# Substitutions in a nanobody against a gastropod LYR motif protein

The target is LYR motif-containing protein 2 from a gastropod, or possibly one domain of it. The site is mostly helical. Along one stretch, the target's polar R64, E65, Q68 and T69 are interspersed with nonpolar L66, I70, I72 and A73, with its L32 and W35 nearby.

Target sequence: MQFILRSEVLKLYRSFLRLSYKVEDKARRKELQYWIRSDFDSNKNHTEEEVIKMAISRGKLSLRELEQTIMIAK

The binder is a 121-residue nanobody that starts as: QVQLVESGGRLVQTGGSLRLSCAASGDISRILAMGWFRQAPGKEREFVAAIAARIGFTYYADSVAGRFTISRDNAKNTVALQMNSLKPEDTAIYYCAATVEDPSGNVPRYWGQGTQVTVSS

A model of the two together, with the target as the first chain:
């Protein structure tokens, strides 16, 4: 159970980083990557399964928002 | 369904400032991103700025970076575009847009009716 949840967190983190490389401006990309790292660091201390599941769900929504903010331009 | 209504467009002198507003109504909880586009006569609609609905990440076209600021007022479900250092080239109809997640997982885009901005010499 806990091992599966850690795998989902890592997949989500990687998805955010991959998406960040679609930001063309290097300074803006670095700012976004810093934000991503800080957000994941602030959530990594959760130990309760239900809290971790909620954090993953919120993270997936945030990923969709970020994707659409970048994609709306195209 | 989401409805978008722009306001604030008017005539302004070169170098001036103007604030546009876009009010969203309907299924606003499903909005993922909002943004501004503009269309000058005889040209295609072009991207200006976007903001993520809840996380607040902003993204700008190169032509307006540093002069325009997109922001969101959560209390009023509005998105604003602060336009500073306006140039005649900024003259256009400005359109608000939103991407909205539907129950099937698709993300259709919705548009407002537009508001005219004219920058005089």
């Amino acid at each position: 159970m806990q091992f599966i949840l850690r795998s989902e967190v890592l997949k989500l983190y990687r998805s955010f980083l991959r998406l960040s490389y679609k930001v063309e401006d290097k300074a803006r990309r670095k700012e976004l990557q810093y934000w991503i790292r800080s957000d994941f660091d602030s959530n990594k201390n959760h130990t309760e399964e239900e809290v971790i599941k909620m954090a993953i769900s919120r993270g997936k929504l945030s990923l969709r928002e970020l994707e659409q903010t970048i994609m709306i331009a195209k | 369904q989401v409805q978008l209504v722009e306001s604030g467009g008017r005539l302004v002198q070169t170098g001036g400032s103007l604030r546009l507003s876009c009010a969203a109504s309907g299924d606003i909880s499903r909005i993922l991103a909002m943004g501004w586009f503009r269309q000058a006569p005889g040209k295609e609609r072009e991207f200006v700025a976007a903001i993520a609905a809840r996380i607040g990440f902003t993204y700008y076209a190169d032509s307006v970076a540093g002069r325009f600021t997109i922001s969101r007022d959560n209390a009023k479900n509005t998105v604003a575009l602060q336009m500073n250092s306006l140039k005649p080239e900024d003259t256009a109809i400005y359109y608000c847009a939103a991407t909205v997640e539907d129950p099937s997982g698709n993300v259709p885009r919705y548009w407002g009716q537009g508001t005219q901005v004219t920058v005089s010499s």

Residues are numbered sequentially along each chain, not by an antibody scheme. Every structure and binding outcome here comes from modelling the complex, and none is measured. Each variant is built on the best design so far and compared with it, and all substitutions are in the binder.

1. L32R/A33I/F57L is predicted to impair binding severely. Originally, CDR1 residues L32 and A33 lie against the target's E65, Q68 and T69, while F57 in CDR2 meets its L32, L66 and T69. The variant has no reliable modelled pose, so the loss cannot be traced to one substitution.

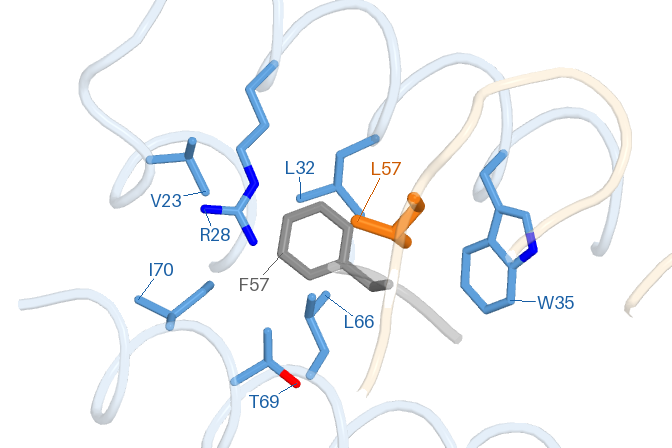
F57L near the target's L32, L66 and T69, with the old side chain gray, the new one orange and target residues blue. These views use one predicted model apiece and draw its polar contacts as dashes; the text goes by what most predictions agree on, which may be fewer bonds.

2. Y59F gives a predicted gain. This CDR2 tyrosine rests on the target's A73, whereas phenylalanine contacts its V23, T69 and I70. Removing the hydroxyl probably lets the ring settle into a largely nonpolar patch. The variant becomes the best design so far.

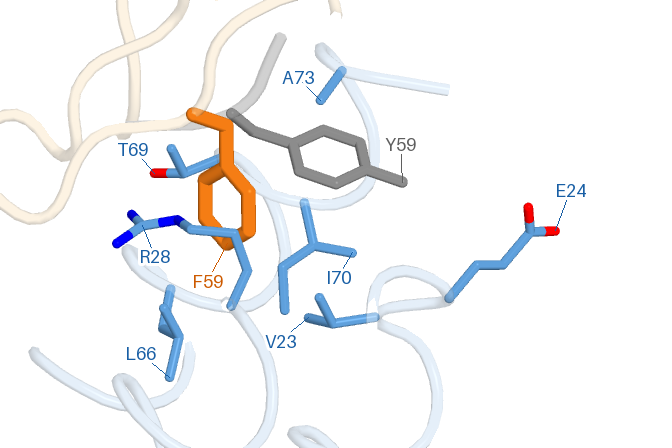
Y59F with the target's V23, T69, I70 and A73.

3. G105D leaves predicted binding about the same. Both glycine and aspartate at this CDR3 position only graze the target's R64. The opposite charges form no salt bridge, and glycine stays.

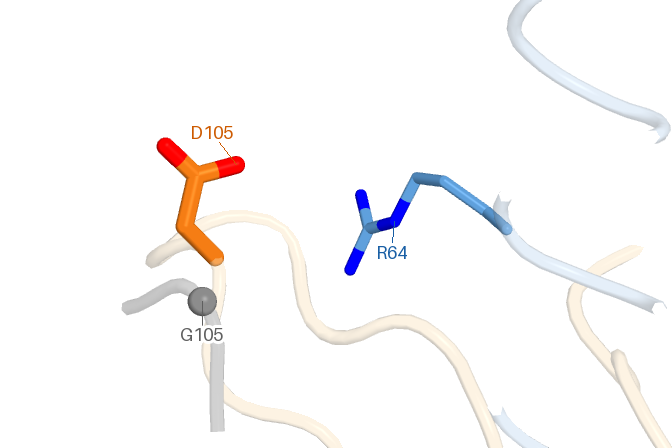
G105D beside the target's R64.

4. A52F is expected to hurt badly. The CDR2 alanine fits against the target's E65 and T69, with a backbone hydrogen bond to T69. Phenylalanine yields no trustworthy pose, plausibly because a ring is too large for such close quarters.

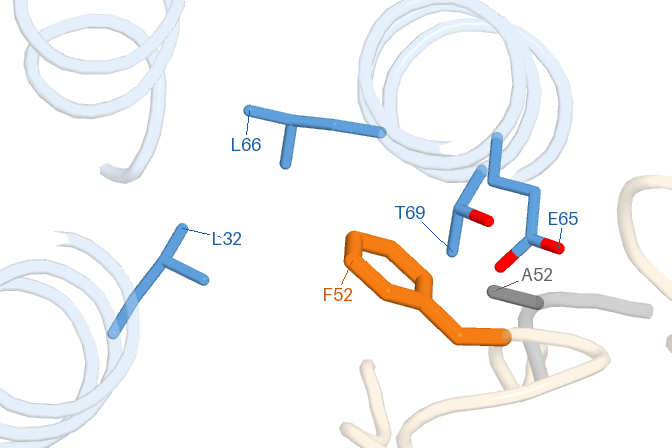
A52F among the target's L32, E65, L66 and T69.

5. V107E makes little predicted difference. Like valine, the CDR3 glutamate lies against the target's Q68, and it adds a salt bridge to its R64. Exposed ion pairs often barely repay the cost of shedding water, which may apply here. Valine is retained.

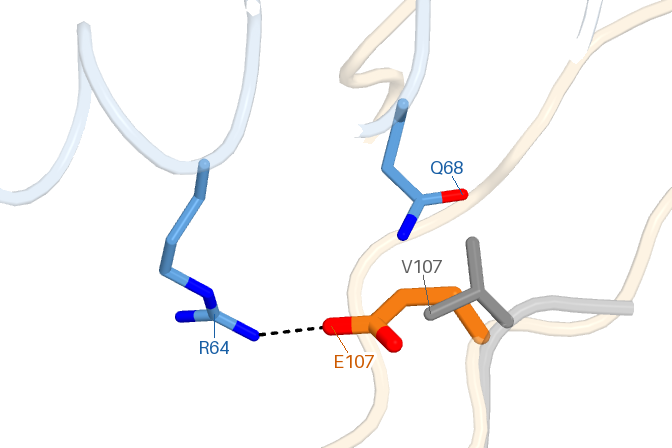
V107E with the target's R64 and Q68.

6. With L32N, the modelled interaction gets stronger. Asparagine keeps leucine's contacts with the target's E65 and Q68 and adds a hydrogen bond to Q68, as does the binder's T99. A compact amide seems to suit these polar neighbours better than a hydrocarbon. N32 is carried forward.

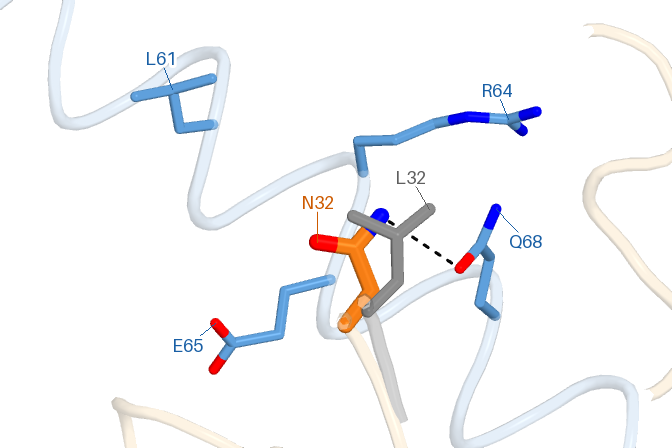
L32N near the target's R64, E65 and Q68.

7. T99S is predicted to impair binding. Serine at this CDR3 position still touches the target's Q68 and I72, but threonine's hydrogen bond to Q68 disappears, along with one from the binder's V100 backbone. Threonine's methyl group may help hold the hydroxyl in position, so it stays.

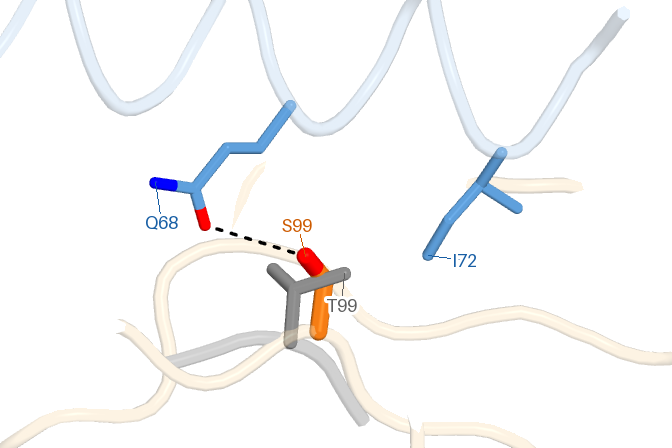
T99S with the target's Q68 and I72.

8. T99Y/G105Q/N106F brings a large predicted loss. In the best design so far, T99 and the G105 backbone hydrogen-bond to the target's Q68, and N106 rests on its M71. Enlarging all three may crowd CDR3, but with no dependable pose their effects cannot be separated.

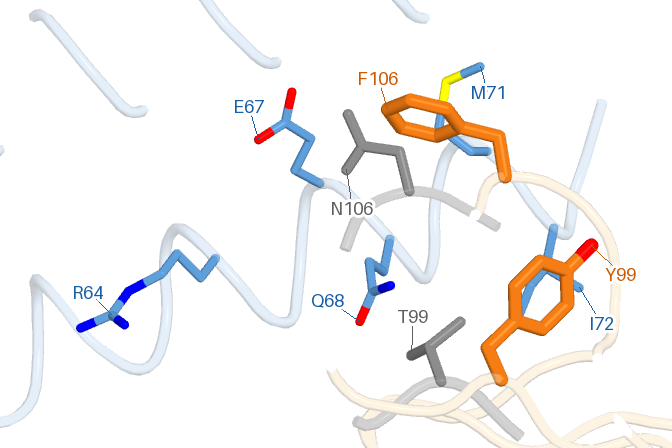
T99Y and N106F near the target's Q68, M71 and I72.

9. N32R weakens the modelled interaction. Arginine keeps contact with the target's E65 and Q68 and reaches its L61, but gives up the hydrogen bond to Q68 and forms no salt bridge with E65. Extra reach appears to be a poor trade for that bond.

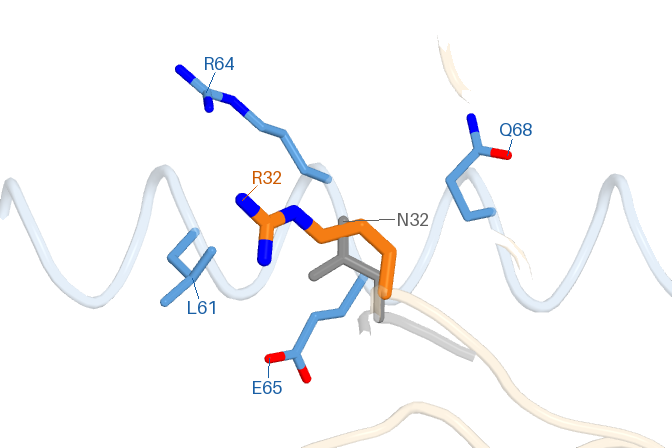
N32R with the target's L61, E65 and Q68.

10. I51N is predicted to be roughly neutral. Neither side chain at this CDR2 position does more than brush the target's T69, so its polarity probably matters little to the interface. Isoleucine remains.

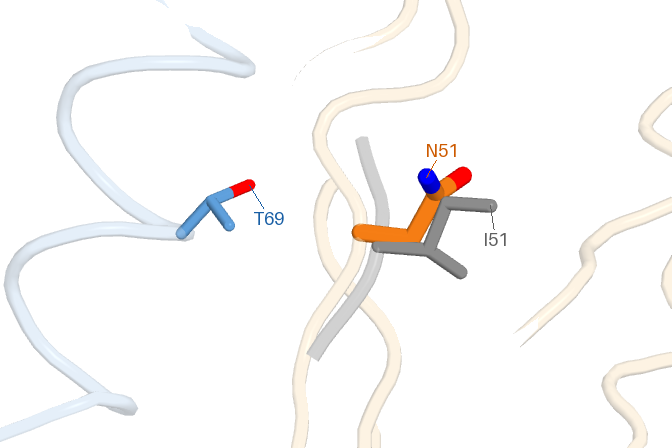
I51N beside the target's T69.

11. T99I is expected to hurt. Isoleucine is branched like threonine and still meets the target's Q68 and I72, but it has no hydroxyl to bond with Q68. Together with the serine result, this suggests that the position needs both threonine's shape and its hydroxyl.

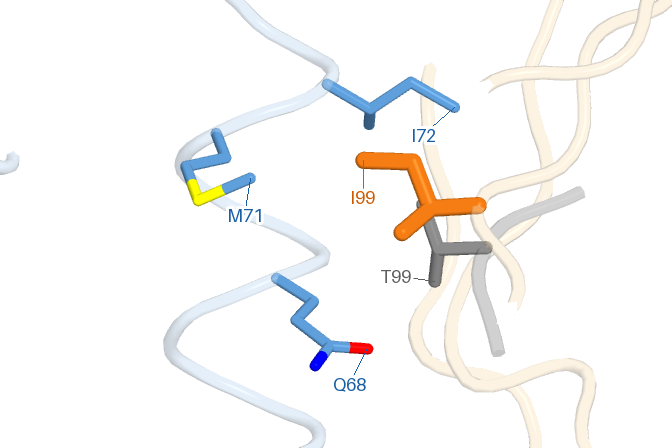
T99I with the target's Q68, M71 and I72.

12. I55L is predicted to improve binding. Both CDR2 residues contact the target's W35 and E65 and make a backbone hydrogen bond to E65. Leucine touches the target's S62 in place of L66, which the binder's F57 picks up. Moving the branch point may ease the fit, though the contacts alone hardly explain the gain. L55 joins the best design so far.

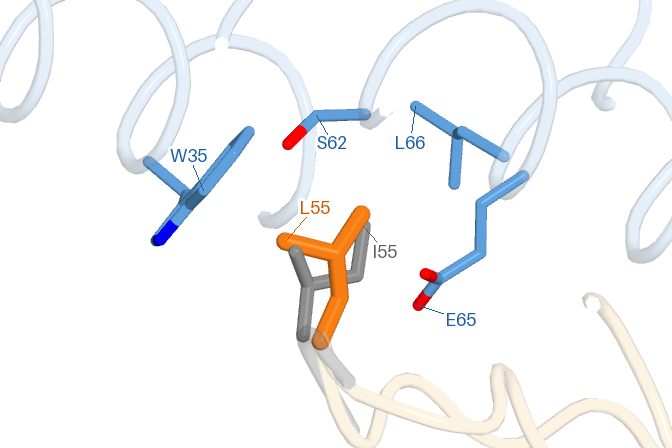
I55L among the target's W35, S62, E65 and L66.

13. S29D/A50S/S104R has little net effect on predicted binding. In CDR2, S50 keeps alanine's contact with the target's I72 and adds a hydrogen bond to its T69 backbone. Positions 29 in CDR1 and 104 in CDR3 make no lasting target contact before or after. The new bond brings no evident benefit in this combination, which is set aside.

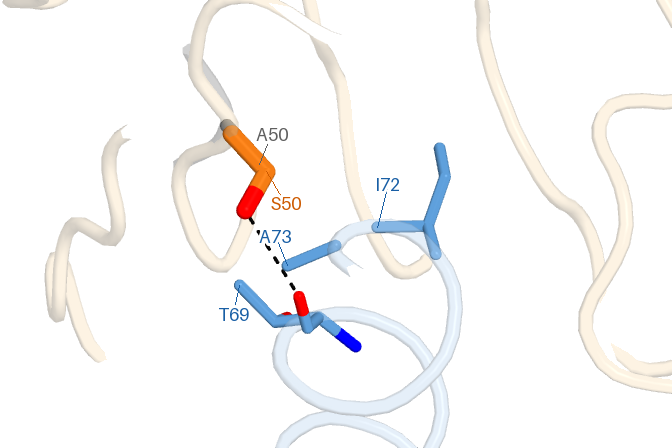
A50S with the target's T69, I72 and A73.

14. With I51Y/A52M/F59Y, the modelled interaction gets much weaker, and no convincing pose emerges. The set enlarges the marginal I51, lengthens A52 where it meets the target's E65 and T69, and restores a hydroxyl beside its V23 and I70. The last two changes echo earlier unfavorable choices, but neither is isolated here.

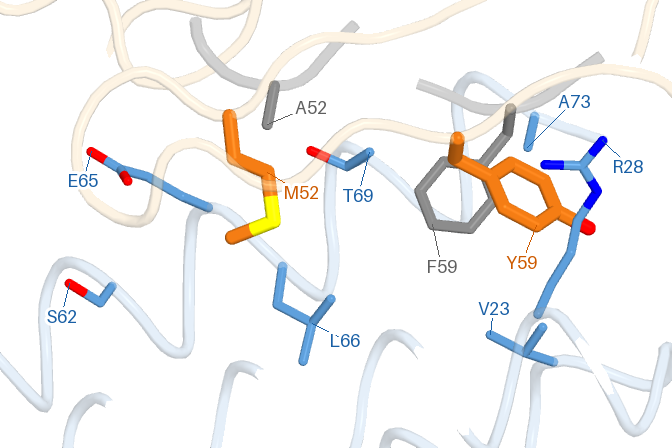
F59Y and A52M near the target's V23, E65, T69 and A73.

15. N32D/F57W/N106L gives a predicted loss. D32 forms a salt bridge with the target's R64, but loses the hydrogen bond to Q68 and sits near the like-charged E65. L106 loses steady contact, whereas asparagine hydrogen-bonded to the target's R64 and E67. W57 extends phenylalanine's contacts to the target's R28 and E31. The lost polar bonds and charge repulsion may outweigh that broader coverage, and none of the three is kept.

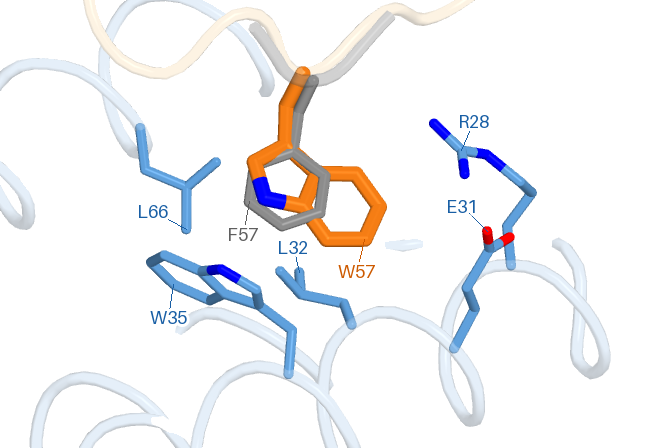
F57W among the target's R28, E31, L32, W35 and L66.

16. N32Y is predicted to impair binding. Tyrosine lies against the target's R64, E65 and Q68, but hydrogen-bonds to R64 instead of Q68. As with arginine, a larger side chain apparently fails to make up for asparagine's bond to Q68.

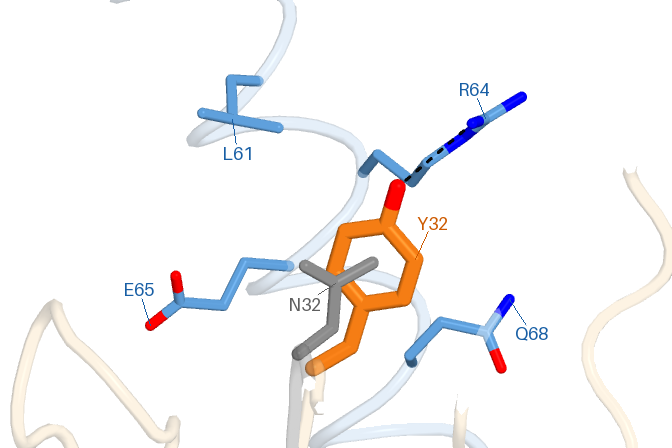
N32Y with the target's R64, E65 and Q68.

17. A50S/F57W/S104R is expected to help. W57 retains phenylalanine's contacts with the target's L32, W35 and L66 and adds its R28 and E31. S50 trades contact with the target's I72 for a hydrogen bond to its T69 backbone, while R104 has no steady partner. Since A50S and S104R were part of a neutral set in variant 13, the broad tryptophan ring is the likeliest contributor, though it is never tested alone. All three are carried forward.

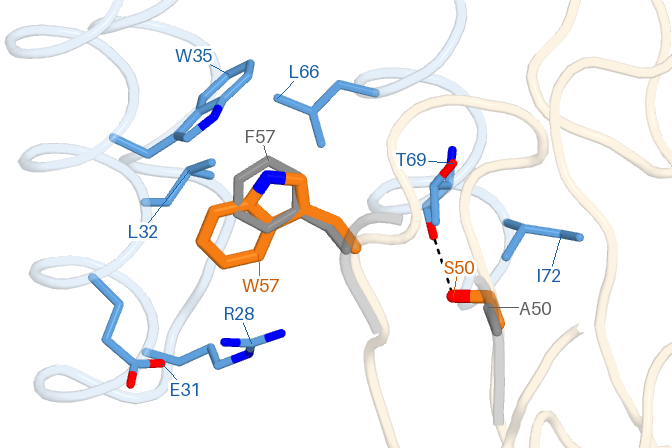
F57W and A50S with the target's R28, L32, W35, L66 and T69.

18. S29D leaves the modelled interaction essentially unchanged. Neither serine nor aspartate at this CDR1 position stays in touch with the target, so the added charge has no obvious partner. Serine is kept.

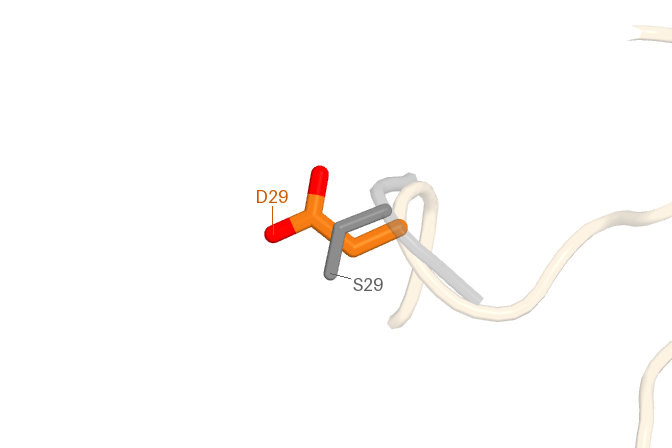
S29D, with no target residue close enough to be drawn.

The best design overall is variant 17, which carries L32N/A50S/I55L/F57W/Y59F/S104R. It is predicted to bind far better than the starting nanobody, with moderate confidence in the modelled interface.

Final sequence: QVQLVESGGRLVQTGGSLRLSCAASGDISRINAMGWFRQAPGKEREFVASIAARLGWTFYADSVAGRFTISRDNAKNTVALQMNSLKPEDTAIYYCAATVEDPRGNVPRYWGQGTQVTVSS

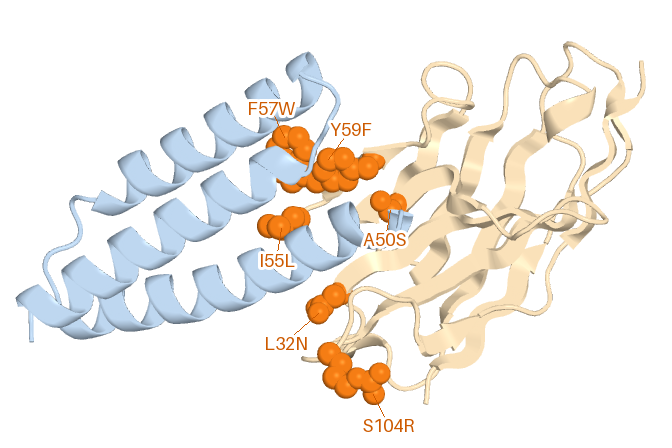
The final complex, with the target pale blue, the binder pale orange and the side chains that differ from the start as orange spheres.

For this target, the predictions favor nonpolar side chains on one side of the interface. In CDR2, that means leucine at 55 against the target's W35, phenylalanine rather than tyrosine at 59 against its V23 and I70, and probably tryptophan at 57 across its L32, W35 and L66. The binder's framework residues F37 and F47 cover the target's I72, though neither was varied.

Around the target's Q68, the predictions favor compact hydrogen-bonding residues: asparagine at binder position 32 and threonine at 99. The binder's N106 also looks worth keeping, although it was only replaced in combinations. Its R54 and E101, both untested, supply salt bridges to the target's E65 and R64.

The modelled results argue against bulk at binder position 52, large side chains at 32, and replacements at 99 that lose the bond to the target's Q68. Adding negative charge at binder positions 29, 105 or 107 offers no predicted benefit, even where a new salt bridge forms.